# Designing a minibinder for NADH-quinone oxidoreductase subunit C

Target, bacterial NADH-quinone oxidoreductase subunit C: MTADALLARVAALLPGATPLAGEVAHGQAAIVLERSALPAALQTLRDHPETRFEMLSDLTAVDYLGRTPRFEVVYQLYSLTLNHRLRVKVPVPEDDPIVPTATGVWKSANWAEREAWDMLGIRFAGHPDLRRILMYPEFEGYPLRKDYPLDKRQPLVPERDPVRQPWYPRRSGAA

Starting binder: GDDDDEDAEMLFYFQVLNVMRRKKDFKSPEEFFQKLAEIIEKNAGPVARKTGKAVPPDPSNAGEILKSERDVYLFMYLFFN

This is the structural model for those sequences.
């Protein structure tokens, strides 16, 4: 199925979706959804026999500092059965940075949502255990926000578990 | 405890995911898949033993198995979902 054919089918199944035809230039379909439509849409995309997105291959958040809405959550979906891909983009406002959790649809959303919370301060409503995953609990702020100060000093904490520091494997090449 | 086991699986998950996110930074598909195979060969067995997950088909042969993005997605689906 071509990316254009997939977009047309998704538009028929999700009437609130806004296809981004320009995003097809790299051979991958993308849609935009309002966050209020997200839970029902993700469930349909997983379960419907014409979409069958069994896998959330990635979940990322993007900071578009200077735009309104400021944030965007991007869900990269993959159908193992049908061998097709879809990006779902969800605009998220800076003054109310909350999105419904996808953990009820894909287990892999759990840690990716914790990463987005930790790095950018986007909350995921309904997440079973939303807490920092890369930074220590006392860490102040959201270090991947584009307006995060480069020279910010963190509060002093007692040394209790140094192996839980965000970069505690200091070996290069891990990426 | 259970937190330590979750940390091991979580760290492995993000190692794989970070390489997937950086696919375009590799000089060739062969280098990309070789990097994934190295991570899987090093970590999949130990993590599976710590967390009680099923070990994937012989992780020591990841370089012979992982030939496409579909192979990687199948591994991630089976191991992490």
């Amino acid at each position: 199925m071509t990316a254009d054919a997939l977009l047309a089918r998704v538009a028929a199944l999700l009437p609130g979706a806004t296809p981004l035809a320009g995003e097809v230039a790299h051979g991958q379909a993308a849609i935009v959804l309002e966050r209020s439509a997200l839970p029902a849409a993700l469930q349909t995309l997983r379960d419907h026999p014409e979409t069958r997105f069994e896998m959330l291959s990635d979940l990322t958040a993007v900071d578009y500092l200077g735009r309104t809405p400021r944030f965007e959550v991007v869900y990269q979906l993959y159908s193992l059965t049908l061998n097709h891909r879809l990006r779902v983009k969800v605009p998220v406002p800076e003054d109310d940075p909350i999105v419904p959790t996808a953990t009820g649809v894909w287990k892999s959303a759990n840690w990716a949502e914790r990463e987005a919370w930790d790095m950018l301060g986007i909350r995921f409503a309904g997440h079973p255990d939303l807490r920092r995953i890369l930074m220590y609990p006392e860490f102040e702020g959201y270090p991947l926000r584009k307006d995060y100060p480069l020279d910010k000093r963190q509060p002093l904490v007692p040394e209790r578990d140094p192996v839980r520091q965000p970069w505690y494997p200091r070996r290069s090449g891990a990426a | 405890g259970d937190d330590d086991d979750e940390d091991a699986e979580m760290l492995f998950y993000f190692q794989v995911l970070n390489v997937m996110r950086r696919k375009k930074d590799f000089k060739s598909p062969e280098e990309f898949f070789q990097k994934l195979a190295e991570i899987i060969e090093k970590n999949a067995g130990p993590v599976a033993r710590k967390t009680g997950k099923a070990v994937p088909p012989d992780p020591s042969n990841a370089g012979e198995i992982l030939k496409s993005e579909r192979d990687v997605y199948l591994f991630m689906y089976l191991f992490f979902n």

All structures and binding changes here are computed predictions, not laboratory measurements.

## Polar contacts on binder helices 1 and 4

Q: Would the E6->Q + E69->M variant bind the target more weakly than the starting design, or more strongly?

A: Far more weakly, the prediction says, so the starting design remains the running best. Binder E6, in helix 1, hydrogen-bonds to target W111 and forms a salt bridge with target R114. Binder E69, in helix 4, pairs with target R85. The variant has no reliable placement, plausibly because neither glutamine nor methionine offers those arginines a negative charge.

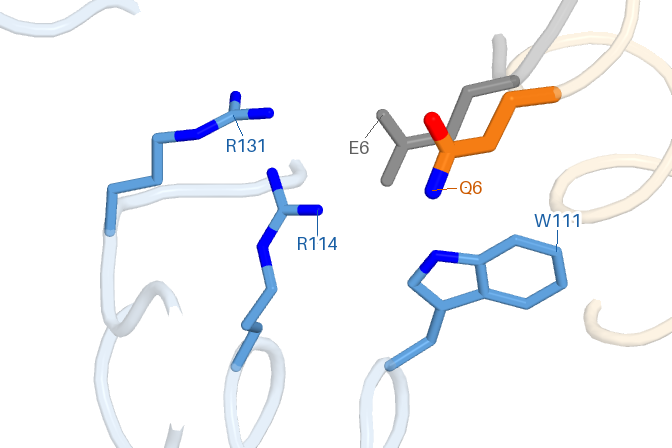
E6->Q overlaid on the earlier pose near target W111, R114 and R131, with the old side chain gray, the new one orange and target residues blue. Dashes in these pictures mark polar contacts in a single prediction; only those that persist from model to model count as bonds in the text.

Q: What does R70->I + Y73->F do to affinity for the target?

A: It sharply lowers predicted affinity, and both mutations are dropped. Binder R70 hydrogen-bonds to target Y78 and the backbone of target L80, while binder Y73 rests against target M55, S57 and Y78. No dependable pose emerges for the variant. Both replacements remove polar groups from helix 4, and either loss could matter.

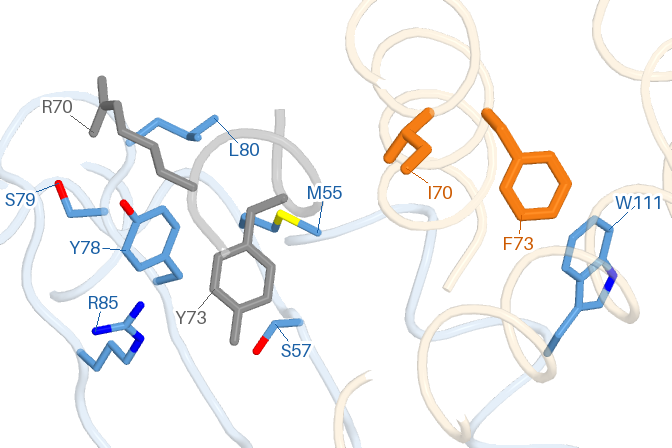
R70->I + Y73->F overlaid on the earlier pose, with target M55, S57, Y78 and L80.

Q: How does the A54->E + R70->H variant bind compared with the running best?

A: It is predicted to bind more tightly and becomes the running best. Binder H70 keeps the hydrogen bond to target Y78 and lies against target L80 instead of bonding to its backbone. Binder Y77 also gains contact with target E54. The binder's own position 54, in a loop, makes no lasting contact before or after. Unlike isoleucine, histidine has a hydrogen-bonding side chain, which may suit this site, but neither mutation can take sole credit.

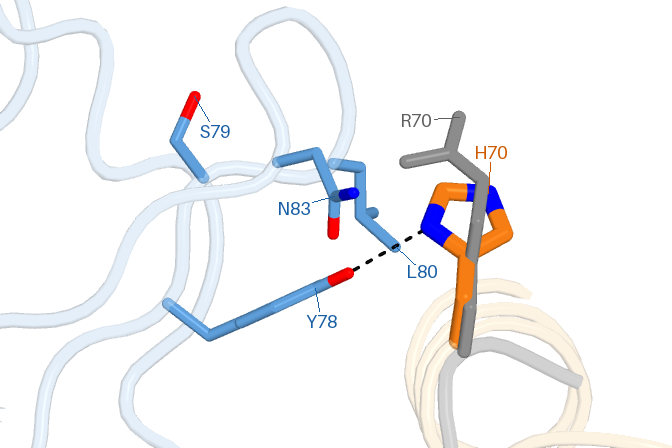
R70->H beside target Y78, S79, L80 and N83.

## The helical faces and their surroundings

Q: Would L11->N + F33->Y make binding weaker or stronger?

A: Stronger, by prediction, and both mutations are carried forward. Binder L11, in helix 1, touches target W167, whereas N11 has no steady partner on the target. Binder position 33, in helix 2, has none with either ring. The W167 contact appears dispensable, but the contacts do not explain the gain.

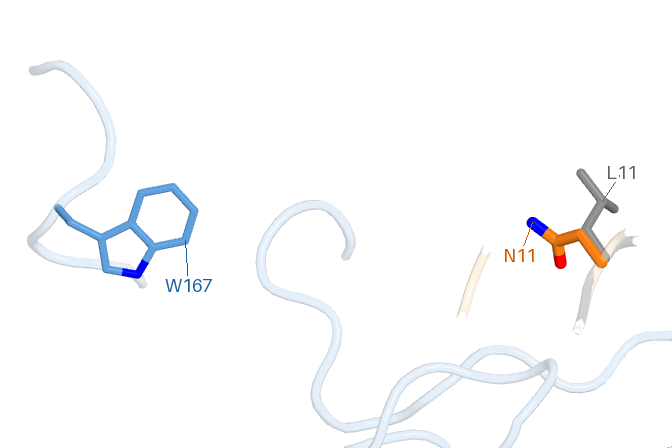
L11->N with target W167.

Q: What effect does L17->F have on affinity?

A: Predicted affinity falls steeply, so leucine stays. Binder L17, in helix 1, sits against target D58. With phenylalanine there, the binder cannot be placed with confidence. The rigid ring may be too bulky for the space beside that aspartate.

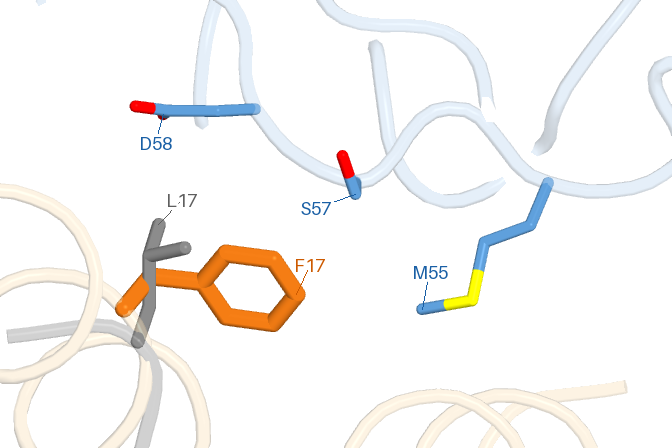
L17->F near target M55, S57 and D58.

Q: How does binding of the Y77->R + F80->L variant compare with the running best?

A: It is modelled as much weaker, and the pair is set aside. In helix 4, binder Y77 lies across target E54, M55 and L80, while binder F80 only grazes target W111. The variant's pose is uncertain. Arginine may be a poor substitute for a ring against methionine and leucine, though the mutation at binder position 80 could also contribute.

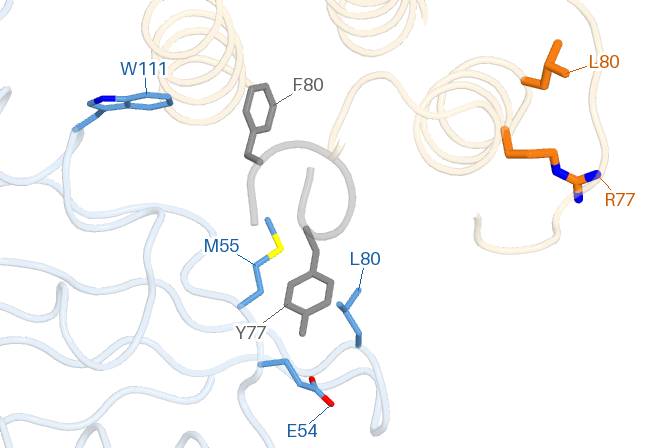
Y77->R + F80->L superimposed on the earlier pose, with target E54, M55, L80 and W111.

## Around target D58 and E115, and a binder loop

Q: Would the F14->M + R21->P variant bind more weakly or more strongly?

A: Much more weakly, as computed, so neither mutation is kept. Binder F14 nestles against target W111, E115 and I133, and binder R21 forms salt bridges with target D58 and E115. The variant finds no convincing pose. Proline removes the positive charge and may distort helix 1, while methionine gives up a broad aromatic surface.

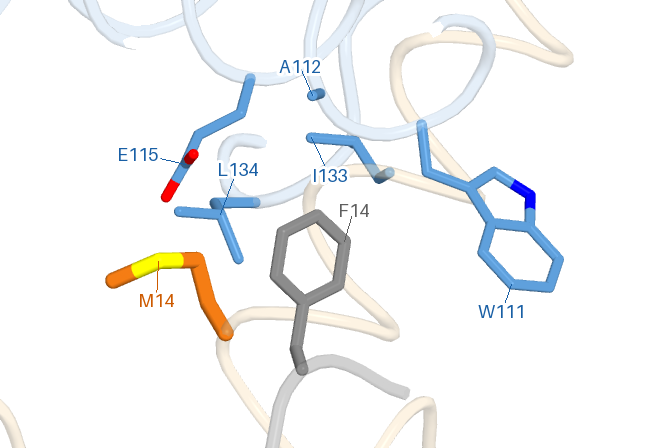
F14->M overlaid on the earlier pose, with target W111, E115 and I133.

Q: What does L17->K + R21->N do to affinity?

A: It greatly lowers predicted affinity, and the running best stands. Binder K17 takes over the salt bridges that R21 made with target D58 and E115, and binder N21 hydrogen-bonds to D58. However, the original residues' packing against D58 is lost, and the pose shifts. This suggests that pairing the charges is not enough, and that their position and the packing around them matter too.

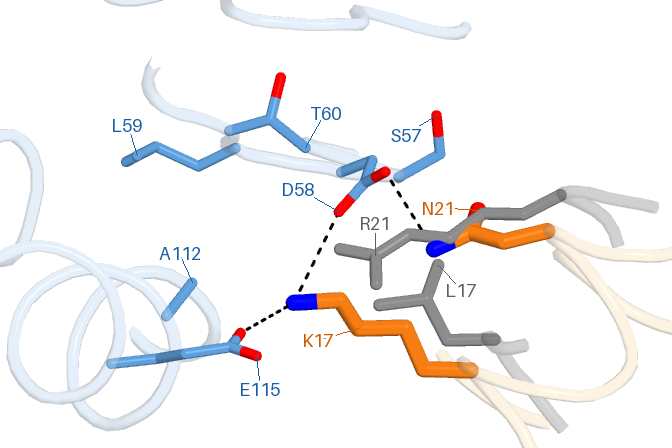
L17->K + R21->N near target S57, D58, T60 and E115.

Q: How does the P57->Y variant bind relative to the running best?

A: It binds more tightly in the prediction and becomes the running best. Neither proline nor tyrosine at this binder loop position makes steady contact with the target. Elsewhere, binder E6 regains its salt bridge with target R114, which had lapsed since the starting design. Any effect of the loop is presumably indirect.

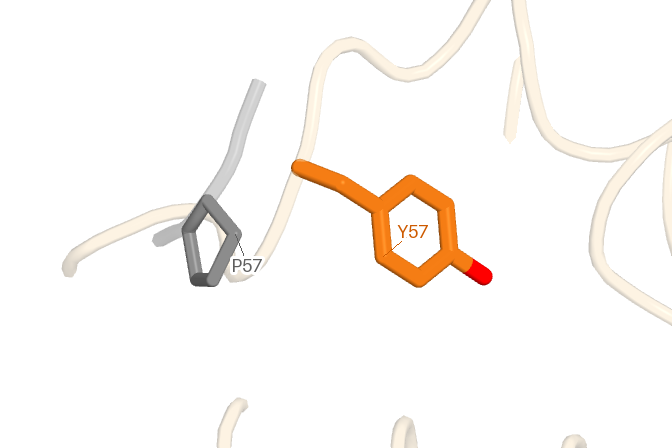
P57->Y, with no target residue close enough to draw.

Q: Would L17->M weaken or strengthen binding?

A: It is predicted to weaken it, so L17 is retained. Methionine rests against target D58 as leucine does, but the salt bridge from binder E6 to target R114 disappears. Taken with the phenylalanine and lysine trials, this suggests that a compact, branched side chain fits position 17 better than a longer or bulkier one.

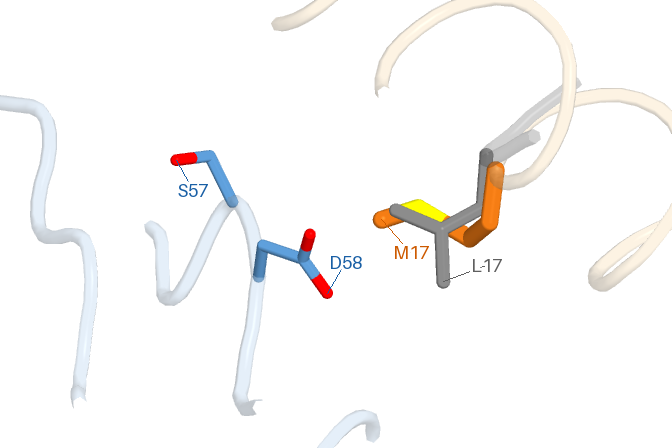
L17->M beside target S57 and D58.

## Target L80 and the salt bridges

Q: What happens to affinity with R21->K + L74->F?

A: Computed affinity drops sharply, and the pair is discarded. Binder K21 keeps the packing and salt bridge with target D58 but loses the bridge to target E115. In helix 4, binder F74 leans on target L80 just as L74 does. Binder H70 also loses its hydrogen bond to target Y78, and binder Y77 its contact with target M55. Arginine's broad, forked tip may span both acidic residues where lysine's cannot.

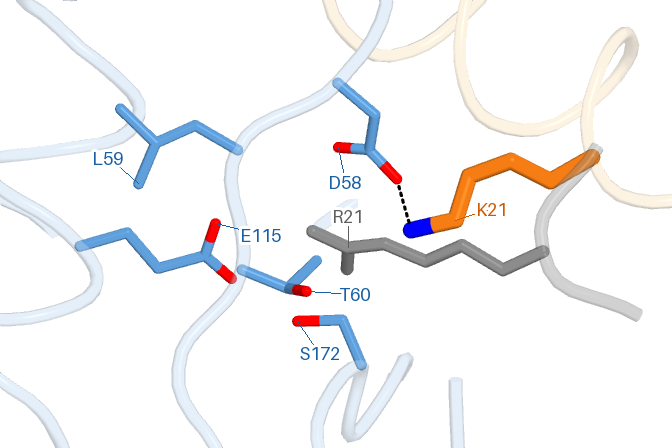
R21->K with target D58, L59, T60 and E115.

Q: How does the variant with L74->F alone bind compared with the running best?

A: It is predicted to bind about equally well, and the running best keeps L74. Either side chain gives target L80 a hydrophobic partner. Since this mutation is tolerated alone, the previous trial's loss probably comes from R21->K.

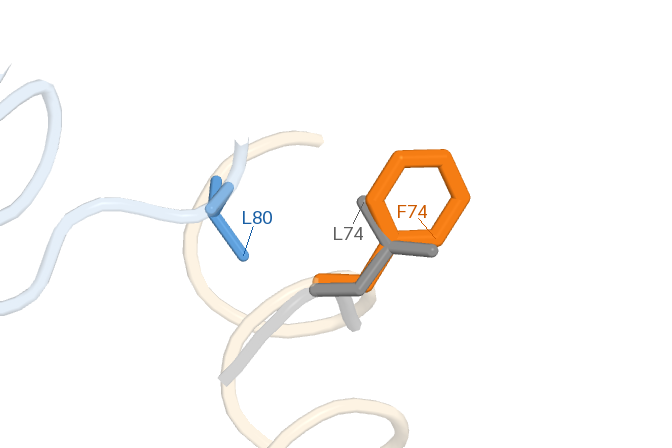
L74->F beside target L80.

Q: Would the E69->A + L74->Y variant be a weaker binder or a stronger one?

A: A far weaker one, by prediction, and it is not adopted. Binder A69 loses the salt bridge and scarcely reaches target R85, while binder Y74 only brushes target L80. A new hydrogen bond from binder Y73 to target R85 apparently fails to compensate. Both the missing charge and the looser hydrophobic contact are plausible causes.

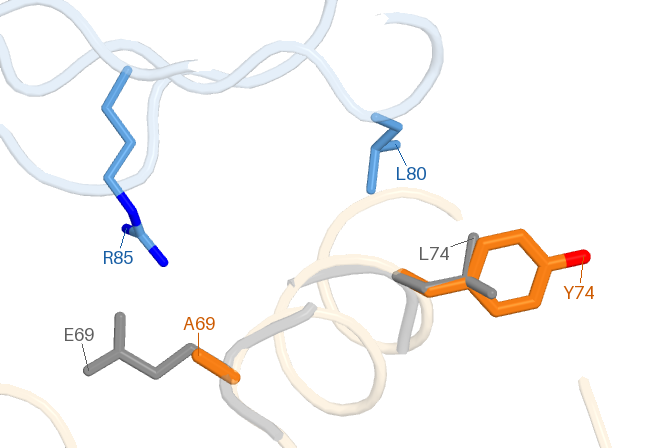
E69->A + L74->Y with target L80 and R85.

## The surfaces at target W111 and M55

Q: What does E9->F + Y77->H do to affinity?

A: It lowers predicted affinity, leaving the running best unchanged. Binder position 9, in helix 1, lies against target W111 as either glutamate or phenylalanine. Binder H77 still meets target E54 and L80 but no longer touches target M55. The smaller ring may cover this patch less well, although the trial does not separate the mutations.

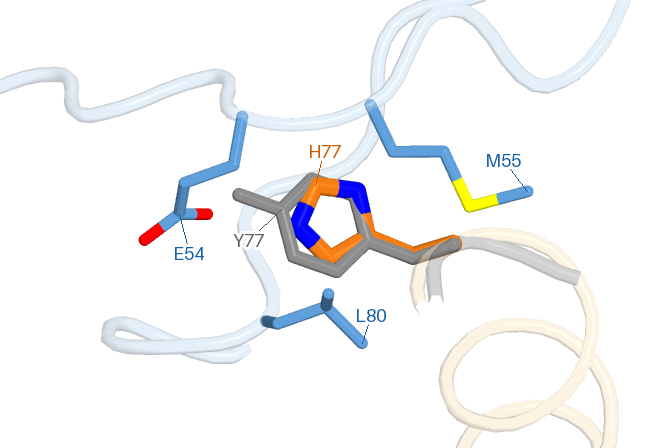
Y77->H near target E54, M55 and L80.

Q: How does the F14->Y + Y73->K variant bind compared with the running best?

A: It is expected to bind far more weakly, so neither mutation is carried forward. Binder Y14 stays against target W111 and E115, adding hydrogen bonds to the W111 backbone and to E115, but loses contact with target I133. Binder K73 keeps tyrosine's contacts with target M55, S57 and Y78, yet brings a positive charge close to target R85. Repulsion, lost hydrophobic packing or both may outweigh the new bonds.

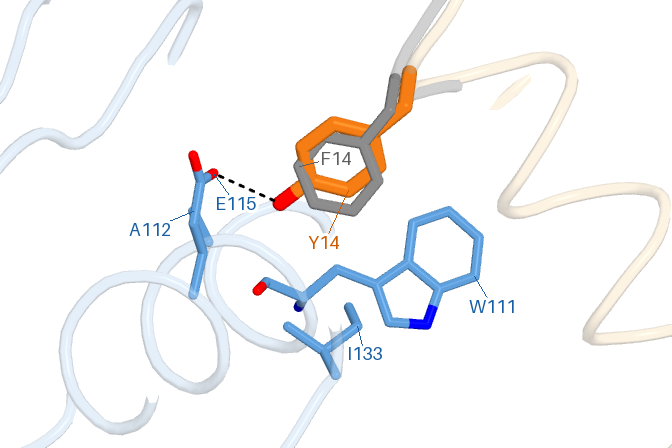
F14->Y with target W111, A112, E115 and I133.

## What this target wants from a binder

The overall best design carries L11->N + F33->Y + A54->E + P57->Y + R70->H. It is predicted to bind far better than the starting design, and its interface is modelled with confidence.

Best binder: GDDDDEDAEMNFYFQVLNVMRRKKDFKSPEEFYQKLAEIIEKNAGPVARKTGKEVPYDPSNAGEILKSEHDVYLFMYLFFN

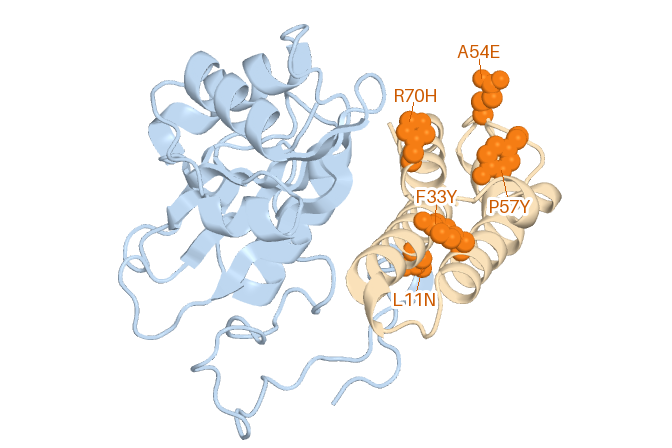
The whole final complex, with the target pale blue, the binder pale orange and side chains that differ from the start as orange spheres.

On binder helix 1, the predictions favor hydrophobic packing flanked by salt bridges. Binder E9, M10, Y13 and F14 gather around target W111, with the nonpolar M10 and F14 also reaching target I133. At one end, acidic binder E6 pairs with target R114. At the other, the binder does best with leucine at 17 against target D58, and arginine at 21 bridging target D58 and E115. These last two preferences have the clearest support.

On binder helix 4, the favored pattern is an acid at 69 facing target R85, and a hydrogen-bonding side chain such as histidine at 70 facing target Y78. Binder Y73, M76 and Y77 cover the surface around target M55, and either leucine or phenylalanine at 74 suits target L80. Most of this evidence comes from paired mutations, so individual roles are less certain.

The predictions argue against neutralizing the binder's salt-bridging glutamates, lengthening or enlarging its residue 17, replacing its R21 or Y77, or placing positive charge near target R85. Extra polar contacts do not rescue the variants that give up packing. Positions outside the interface also deserve attention, since P57->Y improves predicted binding without any steady contact with the target.